Notebook: mutations on a three-helix minibinder against a peptidase M15A C-terminal domain

The surface that the binder covers is mostly helical, with loop residues at its edge. It mixes greasy side chains with charged ones of both signs, so a binder here has to offer nonpolar bulk in some places and a matching charge in others. The target is the Peptidase M15A C-terminal domain-containing protein, and the binder is a minibinder of 86 residues.

Target sequence: METNGISGLSAYRIFATETKTSTLSPMRYFNYQEFEDSATARRDGIDNSLTPVAQQMVTILVEMLLDPLRRVWGRPIVISSGYRCPELNILIGGAKHSHHLLGCAADLIAGSPDDHRLLFRLIQETHELCGLEFTQLILEPGARWIHISYVPGNLRCQVIDKEKSPN
Starting binder sequence: DEEEEIERHFFFTAMDMRRAYRIMKAKVEKGEASKEEIKNLLKGYKATASGLKELVKSLGLEDNSFIQFSLDFIDGAIEGVEELLK

Folding the sequences together gives this model.
Amino acid sequence: METNGISGLSAYRIFATETKTSTLSPMRYFNYQEFEDSATARRDGIDNSLTPVAQQMVTILVEMLLDPLRRVWGRPIVISSGYRCPELNILIGGAKHSHHLLGCAADLIAGSPDDHRLLFRLIQETHELCGLEFTQLILEPGARWIHISYVPGNLRCQVIDKEKSPN
Amino acid sequence: DEEEEIERHFFFTAMDMRRAYRIMKAKVEKGEASKEEIKNLLKGYKATASGLKELVKSLGLEDNSFIQFSLDFIDGAIEGVEELLK
């Protein structure tokens, strides 16, 4: 597993790049606007546009993690929260050092809580069997969504199951 | 869409084979696996890999990197089981 895991991630990256027919984004299943979109930001007049650095981080998150997972999952994955500028992060009560502030994290909606439990397990199995790497994978309370992050230089593959937590 | 379903089939087949290999490897390490069990697993793996490689040719998907990635994991599982036999 470990010896082939890195080559597996490289194959996903090569595949994603080759299926773009020449011009543009390395991103196949997601676009940058999905990571900027926030109903809270719109309601309160907050500019949550990706900075150039956050855009680079979102590209890496998608290429290394979200596109491969979406391809394997085979069903739509909605980004309910992606990049959070500092003002937005404070407003919604996000952690001071949230990976969302870096453009390195996404909250994923994939359907019902059962679908989230399945996706949560699939991500873990893909890590264990094929060497997929990430920083954090969290099943949030009630299995209502999944938090996932990819911070280059800190791919600790931390798995946290909060399903039965009160909040 | 149809090609993505084929890709998923190859990928999940690869995952299943690697999972079974890890289970057999653990049994061997505990002294709980017979050579017959290992040979039967290997026979099944080789038949599956042969069938999938023929399917790739018939569909013209030899240059699909996701399928090739999956086939690499399948071949690795076969090599792993062969090592269990010495």
């Amino acid at each position: 597993m470990e010896t082939n895991g890195i080559s597996g991630l490289s194959a996903y990256r090569i595949f994603a790049t080759e299926t773009k027919t020449s011009t543009l984004s390395p991103m196949r299943y997601f676009n940058y606007q999905e990571f900027e979109d926030s109903a809270t930001a719109r309601r309160d007049g907050i500019d949550n546009s990706l900075t150039p650095v956050a855009q680079q981080m979102v590209t890496i998150l998608v290429e290394m993690l979200l596109d491969p997972l979406r391809r394997v999952w085979g069903r739509p994955i909605v980004i309910s929260s992606g990049y959070r500028c500092p003002e937005l992060n404070i407003l919604i009560g996000g952690a001071k050092h949230s990976h969302h502030l870096l453009g390195c994290a996404a909250d994923l909606i994939a359907g019902s809580p059962d679908d989230h439990r399945l996706l949560f397990r699939l991500i873990q199995e893909t890590h264990e069997l094929c060497g997929l790497e990430f920083t954090q994978l969290i099943l949030e309370p009630g299995a209502r969504w999944i938090h996932i992050s990819y911070v280059p230089g800190n791919l600790r593959c931390q798995v946290i199951d909060k399903e039965k937590s009160p909040n | 869409d149809e090609e993505e379903e084929i890709e998923r089939h190859f990928f999940f087949t690869a995952m299943d084979m690697r999972r079974a290999y890890r289970i057999m490897k653990a049994k061997v390490e505990k002294g709980e696996a017979s050579k017959e069990e290992i040979k039967n697993l290997l026979k099944g793996y080789k038949a599956t890999a042969s069938g999938l490689k023929e399917l790739v040719k018939s569909l013209g998907l030899e240059d699909n990197s996701f399928i090739q990635f999956s086939l690499d994991f399948i071949d690795g599982a076969i090599e792993g089981v062969e090592e269990l036999l010495k």

On the target's helices the patch includes Ala11, Phe15, Arg71, Val72, Leu122, Glu125, Thr126, Glu128, Leu129 and Cys130; its loops add Asn4, Tyr29 and Gly74. Nothing here is measured in a lab: the structures are computed, and each effect is called from a structure prediction model's own score for the interface. The starting binder has no placement on the target that the model trusts, so its contacts cannot be read.

The first variant carries F66H and F73L, both on the binder's helix 3. What either phenylalanine touches beforehand is unknown. What the variant does to predicted binding, relative to the starting design, is reduce it. The new side chains have no trustworthy placement either, so the contacts give no explanation. The starting design remains the running best.

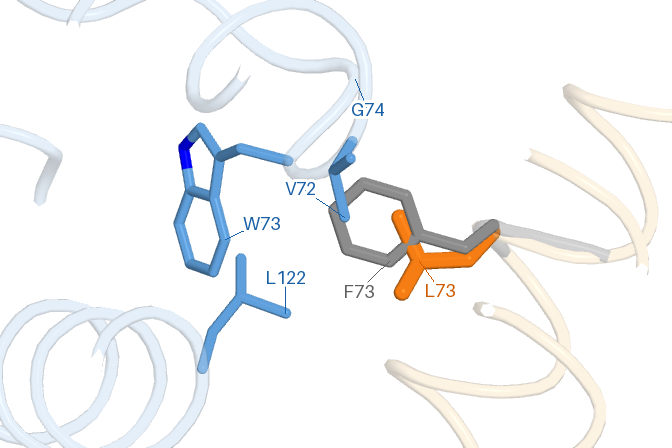
F73L, with the old binder laid onto the new pose: old side chain gray, new one orange, and target residues Val72, Trp73, Gly74 and Leu122 blue. In every panel, a dashed line is a polar contact in that particular model; the text counts only contacts that most of the models share.

Next come F11N and F12I, neighbors on the binder's helix 1. The contacts of both phenylalanines are still unreadable. Re: F11N, F12I on this binder — it is predicted to bind the target more loosely. No reliable contacts appear for Asn11 or Ile12. Asparagine is far more polar than phenylalanine, which may count against it on a greasy patch, but that is only an inference. The running best is unchanged.

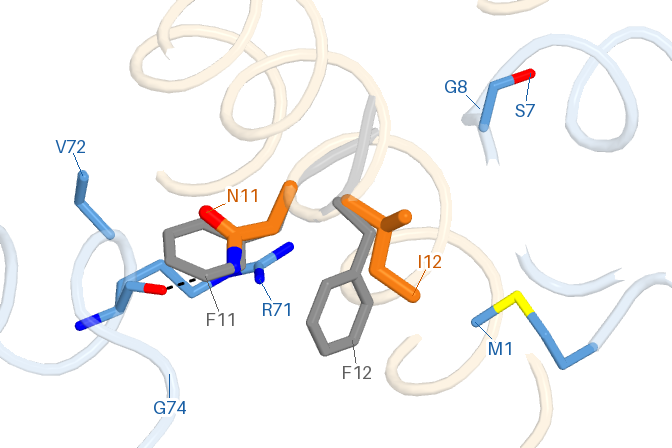
F11N and F12I, with the old binder laid onto the new pose, near target residues Met1, Ser7, Gly8, Arg71, Val72 and Gly74.

Now R22K on helix 1, Y45V on helix 2 and F69W on helix 3 go in together, again with no readable contacts for the old residues. The variant's predicted affinity for the target increases, and all three mutations carry forward. The complex now has a pose that can be read. The binder's Lys22 side chain hydrogen-bonds to the backbone of the target's Glu128, Trp69 lies against Ile14 and Phe15, and Val45 has no lasting contact. Tryptophan's large aromatic surface plausibly suits that nonpolar pair, though the three changes are not separated.

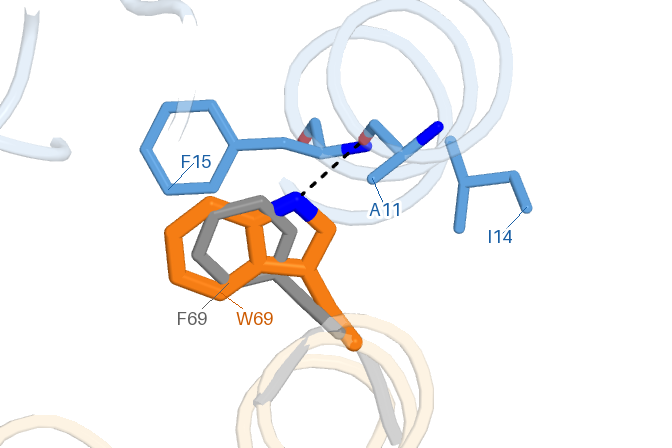
F69W, with the old binder laid onto the new pose, beside target residues Ala11, Ile14 and Phe15.

The next variant combines F12R, M15I and W69F. In the running best, the binder's Phe12 rests on the target's Leu122, Met15 meets Glu125 and Leu129, and Trp69 covers Ile14 and Phe15. What the variant does to predicted binding, relative to the running best, is reduce it sharply. The model no longer settles on a reliable interface. Arg12 would bring a charge to a spot where phenylalanine meets leucine, a likely but unproven part of the loss. None of the three is kept.

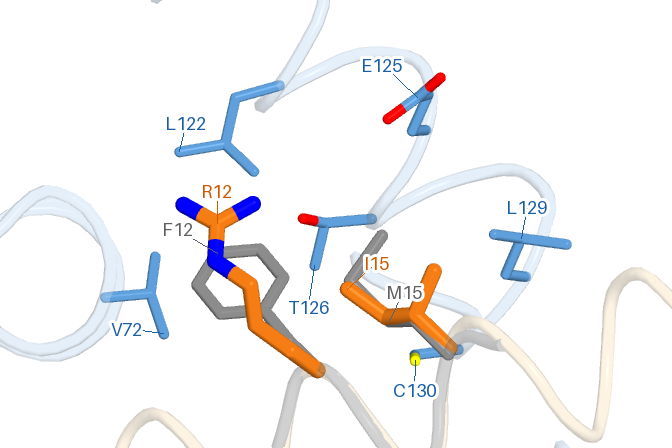
M15I and F12R, with the variant laid onto the earlier design's pose, around target residues Val72, Leu122, Glu125, Thr126, Leu129 and Cys130.

M15L on helix 1 is tried with E54K on helix 2 and I74A on helix 3. Met15 touches the target's Glu125 and Leu129; Glu54 and Ile74 have no steady contact. Re: M15L, E54K, I74A on this binder — it is predicted to bind the target more tightly, and all three stay. Leu15 keeps Leu129 but not Glu125, while positions 54 and 74 still touch nothing steadily. The pose shifts: the binder's Glu7 gains a salt bridge with Arg28, Lys22 reaches Leu129, and Trp69 trades Phe15 for Pro68, while Arg8 loses a hydrogen bond to the backbone of Arg71. With gains and losses mixed, the contacts do not clearly explain the result.

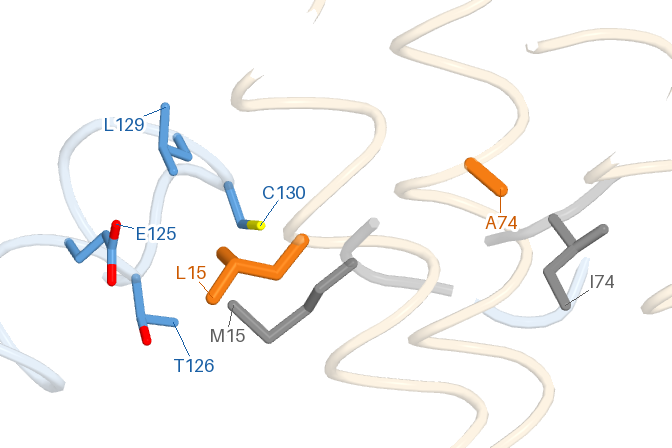
M15L and I74A, near target residues Glu125, Thr126, Leu129 and Cys130.

A14M on helix 1 pairs with K86Q in the loop at the binder's end. Neither old residue has a steady contact. The variant's predicted affinity for the target increases, and both mutations are carried forward. Met14 now lies against the target's Cys130, and Gln86 still touches nothing steadily. Elsewhere, Glu4 forms a salt bridge with Arg28 as Glu7 gives that one up, Arg8 regains its hydrogen bond to the backbone of Arg71, and Trp69 leaves Pro68. Methionine's longer nonpolar side chain probably helps by reaching a surface that alanine does not.

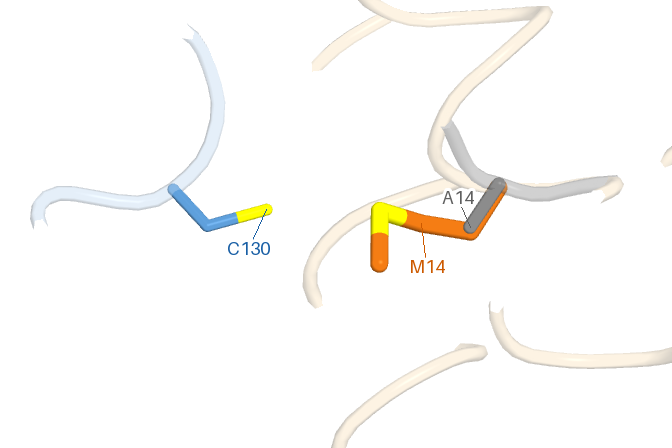
A14M, beside target residue Cys130.

Two helix 1 positions change in the next variant, M14V and R19E. Met14 sits against the target's Cys130, and Arg19 holds a salt bridge with Glu125. What the variant does to predicted binding, relative to the running best, is reduce it by a wide margin. No dependable interface remains to inspect. Glu19 would set a negative charge near the negative Glu125, so repulsion is a reasonable suspect, though Val14 may share the blame. The running best stands.

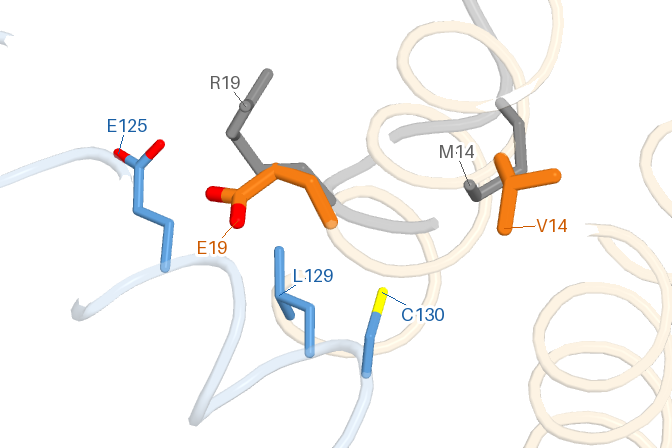
R19E and M14V, near target residues Glu125, Leu129 and Cys130.

E4A, E7N and F11L all fall on helix 1. The binder's Glu4 forms a salt bridge with Arg28 and a hydrogen bond with Tyr29, Glu7 forms a salt bridge with Arg71, and Phe11 rests on Val72. Re: E4A, E7N, F11L on this binder — it is predicted to bind the target much more loosely. The model loses its trusted placement. Alanine and asparagine carry no charge to pair with the target's arginines, which probably matters, but the three effects cannot be split. The mutations are dropped.

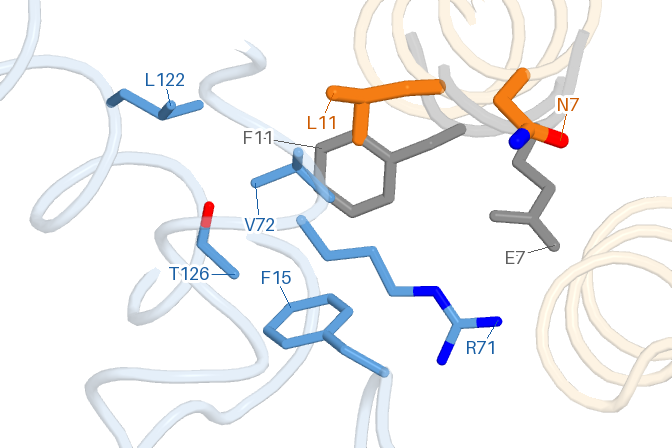
F11L and E7N, with the variant laid onto the earlier design's pose, near target residues Phe15, Arg71, Val72, Leu122 and Thr126.

E4L and E7Y are now joined by L15F. Glu4 and Glu7 have the polar contacts just described, and Leu15 sits against the target's Leu129. The variant's predicted affinity for the target decreases sharply, and no reliable pose is left. Both acidic side chains are gone again, the likeliest chemical problem, although the bulkier Phe15 could also contribute. The running best is unchanged.

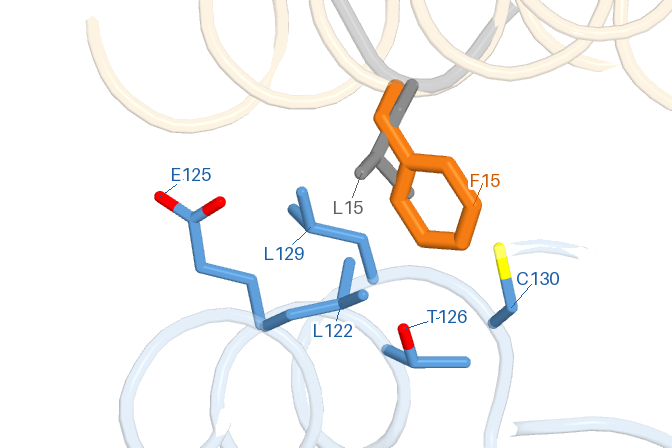
L15F, with the variant laid onto the earlier design's pose, around target residues Leu122, Glu125, Thr126, Leu129 and Cys130.

L15I and R19Y return to helix 1, where Leu15 meets the target's Leu129 and Arg19 pairs with Glu125. What the variant does to predicted binding, relative to the running best, is reduce it heavily. The new contacts cannot be read. Tyrosine has no positive charge to offer Glu125, a plausible cause; isoleucine is as nonpolar as leucine, so greasiness alone would not explain any harm from it. Neither mutation is kept.

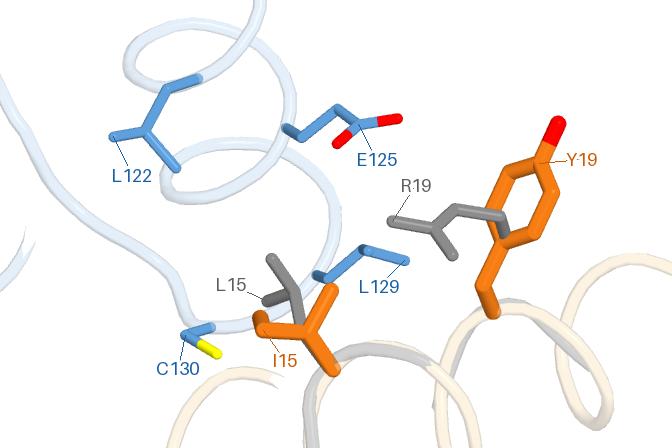
L15I and R19Y, with the variant laid onto the earlier design's pose, near target residues Leu122, Glu125, Leu129 and Cys130.

M14Y on helix 1 is combined with S65N on helix 3. Met14 lies on the target's Cys130, while Ser65 makes only marginal contact with Glu18. Re: M14Y, S65N on this binder — it is predicted to bind the target far more loosely. The interface can no longer be modelled with confidence. Tyrosine is bulkier and more polar than methionine and may fit poorly beside Cys130, but Asn65 is not ruled out. The running best holds.

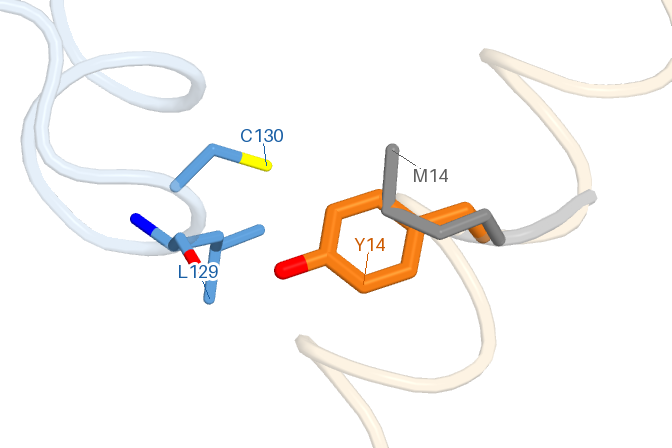
M14Y, with the variant laid onto the earlier design's pose, beside target residues Leu129 and Cys130.

L15D and R19Q change the contacts with the target's Leu129 and Glu125: a nonpolar one from Leu15 and a salt bridge from Arg19. The variant's predicted affinity for the target decreases greatly, without a trustworthy pose. Asp15 would put a charge against a leucine and Gln19 has none for Glu125, so either could plausibly hurt. Both are discarded.

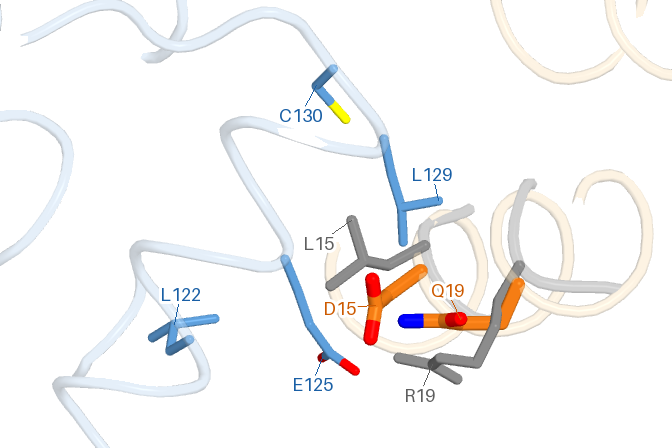
L15D and R19Q, with the variant laid onto the earlier design's pose, near target residues Leu122, Glu125, Leu129 and Cys130.

E4L and R8K sit near the start of helix 1. Glu4 bonds to the target's Arg28 and Tyr29; Arg8 hydrogen-bonds to the backbone of Arg71 and rests on Val72 and Gly74. What the variant does to predicted binding, relative to the running best, is reduce it strongly. This time the pose is readable, though shifted. Leu4 lies on Arg71, and Lys8 only grazes Arg71, Val72, Trp73 and Gly74. Lysine keeps the positive charge, so charge alone does not seem to replace what arginine does here. The running best remains.

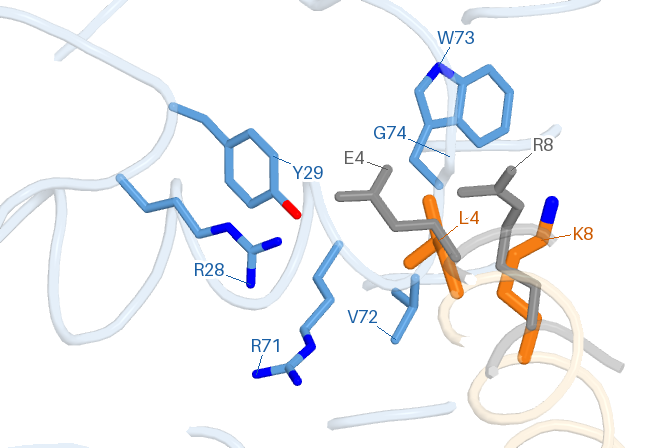
R8K and E4L, around target residues Arg28, Tyr29, Arg71, Val72, Trp73 and Gly74.

F11L, K22H and F66N alter three contact residues. Phe11 touches the target's Val72, Lys22 lies along Leu129, and Phe66 covers Phe15, Arg71 and Val72. Re: F11L, K22H, F66N on this binder — it is predicted to bind the target much more loosely, with no dependable placement. Asn66 swaps a large aromatic surface for a small polar one, which probably costs contact, but its share is unknown. All three are rejected.

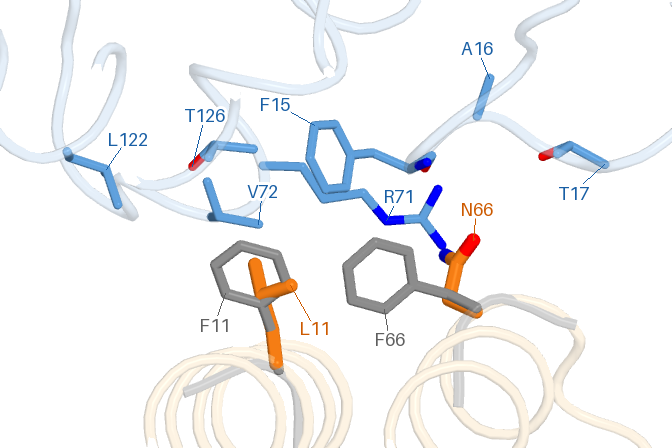
F66N and F11L, with the variant laid onto the earlier design's pose, near target residues Phe15, Ala16, Thr17, Arg71, Val72, Leu122 and Thr126.

S65A and F73M are both on helix 3. Ser65 has its marginal contact with the target's Glu18, and Phe73 rests on Cys130. The variant's predicted affinity for the target increases, and both mutations carry forward. Met73 still meets Cys130, Ala65 has no steady contact, and the pose shifts. Methionine evidently can fill the same nonpolar role, but the listed contacts do not show why the score improves.

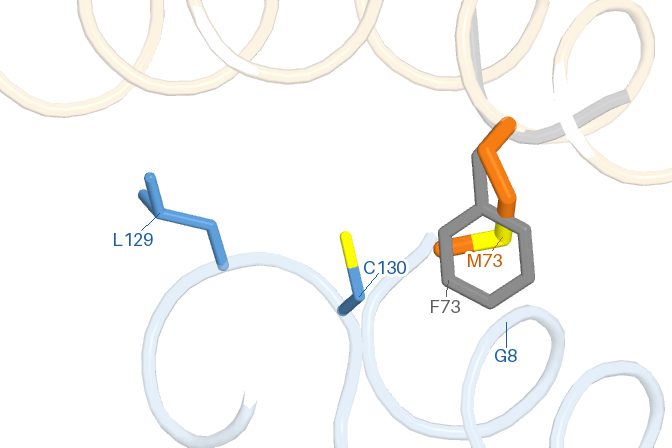
F73M, with the old binder laid onto the new pose, beside target residues Gly8, Leu129 and Cys130.

R8I and R19Q on helix 1 join D63K in a loop. Arg8 hydrogen-bonds to the backbone of the target's Arg71 and covers Val72 and Gly74, Arg19 pairs with Glu125, and Asp63 touches nothing steadily. What the variant does to predicted binding, relative to the running best, is reduce it drastically. Ile8 keeps only faint contact with Arg71, Val72 and Gly74, Gln19 grazes Leu129, and Lys63 remains without steady contact. Losing two positively charged side chains and their polar bonds is the likely reason. None is kept.

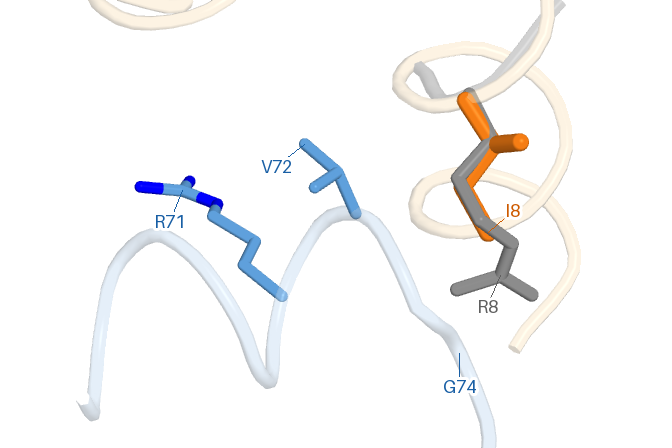
R8I, beside target residues Arg71, Val72 and Gly74.

E7F and R18Y on helix 1 are tried with N64Q in a loop. Glu7 pairs with the target's Arg71, Arg18 hydrogen-bonds to the backbone of Leu129 and lies against it, and Asn64 has no steady contact. Re: E7F, R18Y, N64Q on this binder — it is predicted to bind the target far more loosely. Yet new contacts form: Phe7 covers Phe15, Arg71 and Val72; Tyr18 touches Met1, Thr3, Glu128 and Leu129 and hydrogen-bonds to Glu128; Gln64 meets Glu18. Glu4 also pairs with Arg71, and Phe11 reaches Phe15. In the shifted pose, Arg8 loses Val72, Met14 loses Cys130 and Lys22 loses Leu129. Those losses may outweigh the gains. The running best stays.

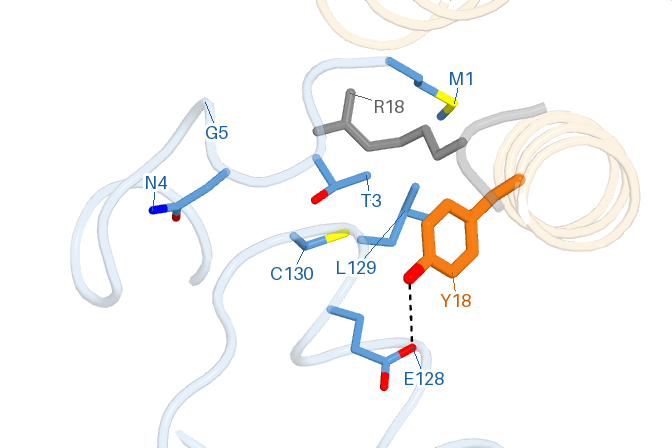
R18Y, around target residues Met1, Thr3, Asn4, Gly5, Glu128, Leu129 and Cys130.

The overall best is therefore the S65A, F73M variant with every mutation carried into it, predicted to bind far better than the starting design.

Final binder sequence: DEEEEIERHFFFTMLDMRRAYKIMKAKVEKGEASKEEIKNLLKGVKATASGLKKLVKSLGLEDNAFIQWSLDMADGAIEGVEELLQ

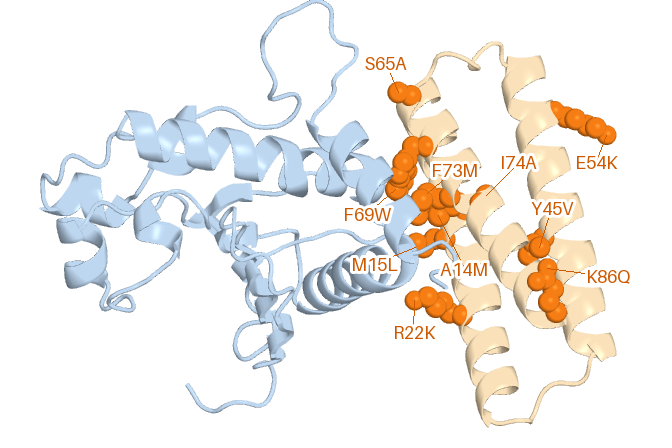
The whole final complex, target pale blue and binder pale orange, with the side chains that differ from the start as orange spheres.

What this target wants, as far as the predictions favor anything, is a binder helix 1 that alternates charge with grease. Acidic residues suit positions 4 and 7, facing Tyr29 and Arg71; every neutral replacement tried there comes with a large predicted loss. Arginine is favored at 8, 18 and 19, where it serves the backbones of Arg71 and Leu129 and the charge of Glu125. Lysine at 8 and glutamate at 19 are both best avoided.

Between them, phenylalanine at 11 and 12 covers Val72 and Leu122, methionine at 14 covers Cys130, and leucine at 15 covers Leu129. Position 15 looks selective, since variants with isoleucine, phenylalanine or aspartate there all fall. Lysine at 22 also lies along Leu129. On helix 3, phenylalanine at 66, tryptophan at 69 and methionine at 73 supply nonpolar surface for Val72, Phe15 and Cys130, and Gly76 adds a hydrogen bond from its own backbone to Asn4.

The predictions advise against polar side chains in the greasy positions and against trading the charged contacts for extra bulk. Every variant changes at least two residues, so these are preferences for the set, not proven effects of single positions.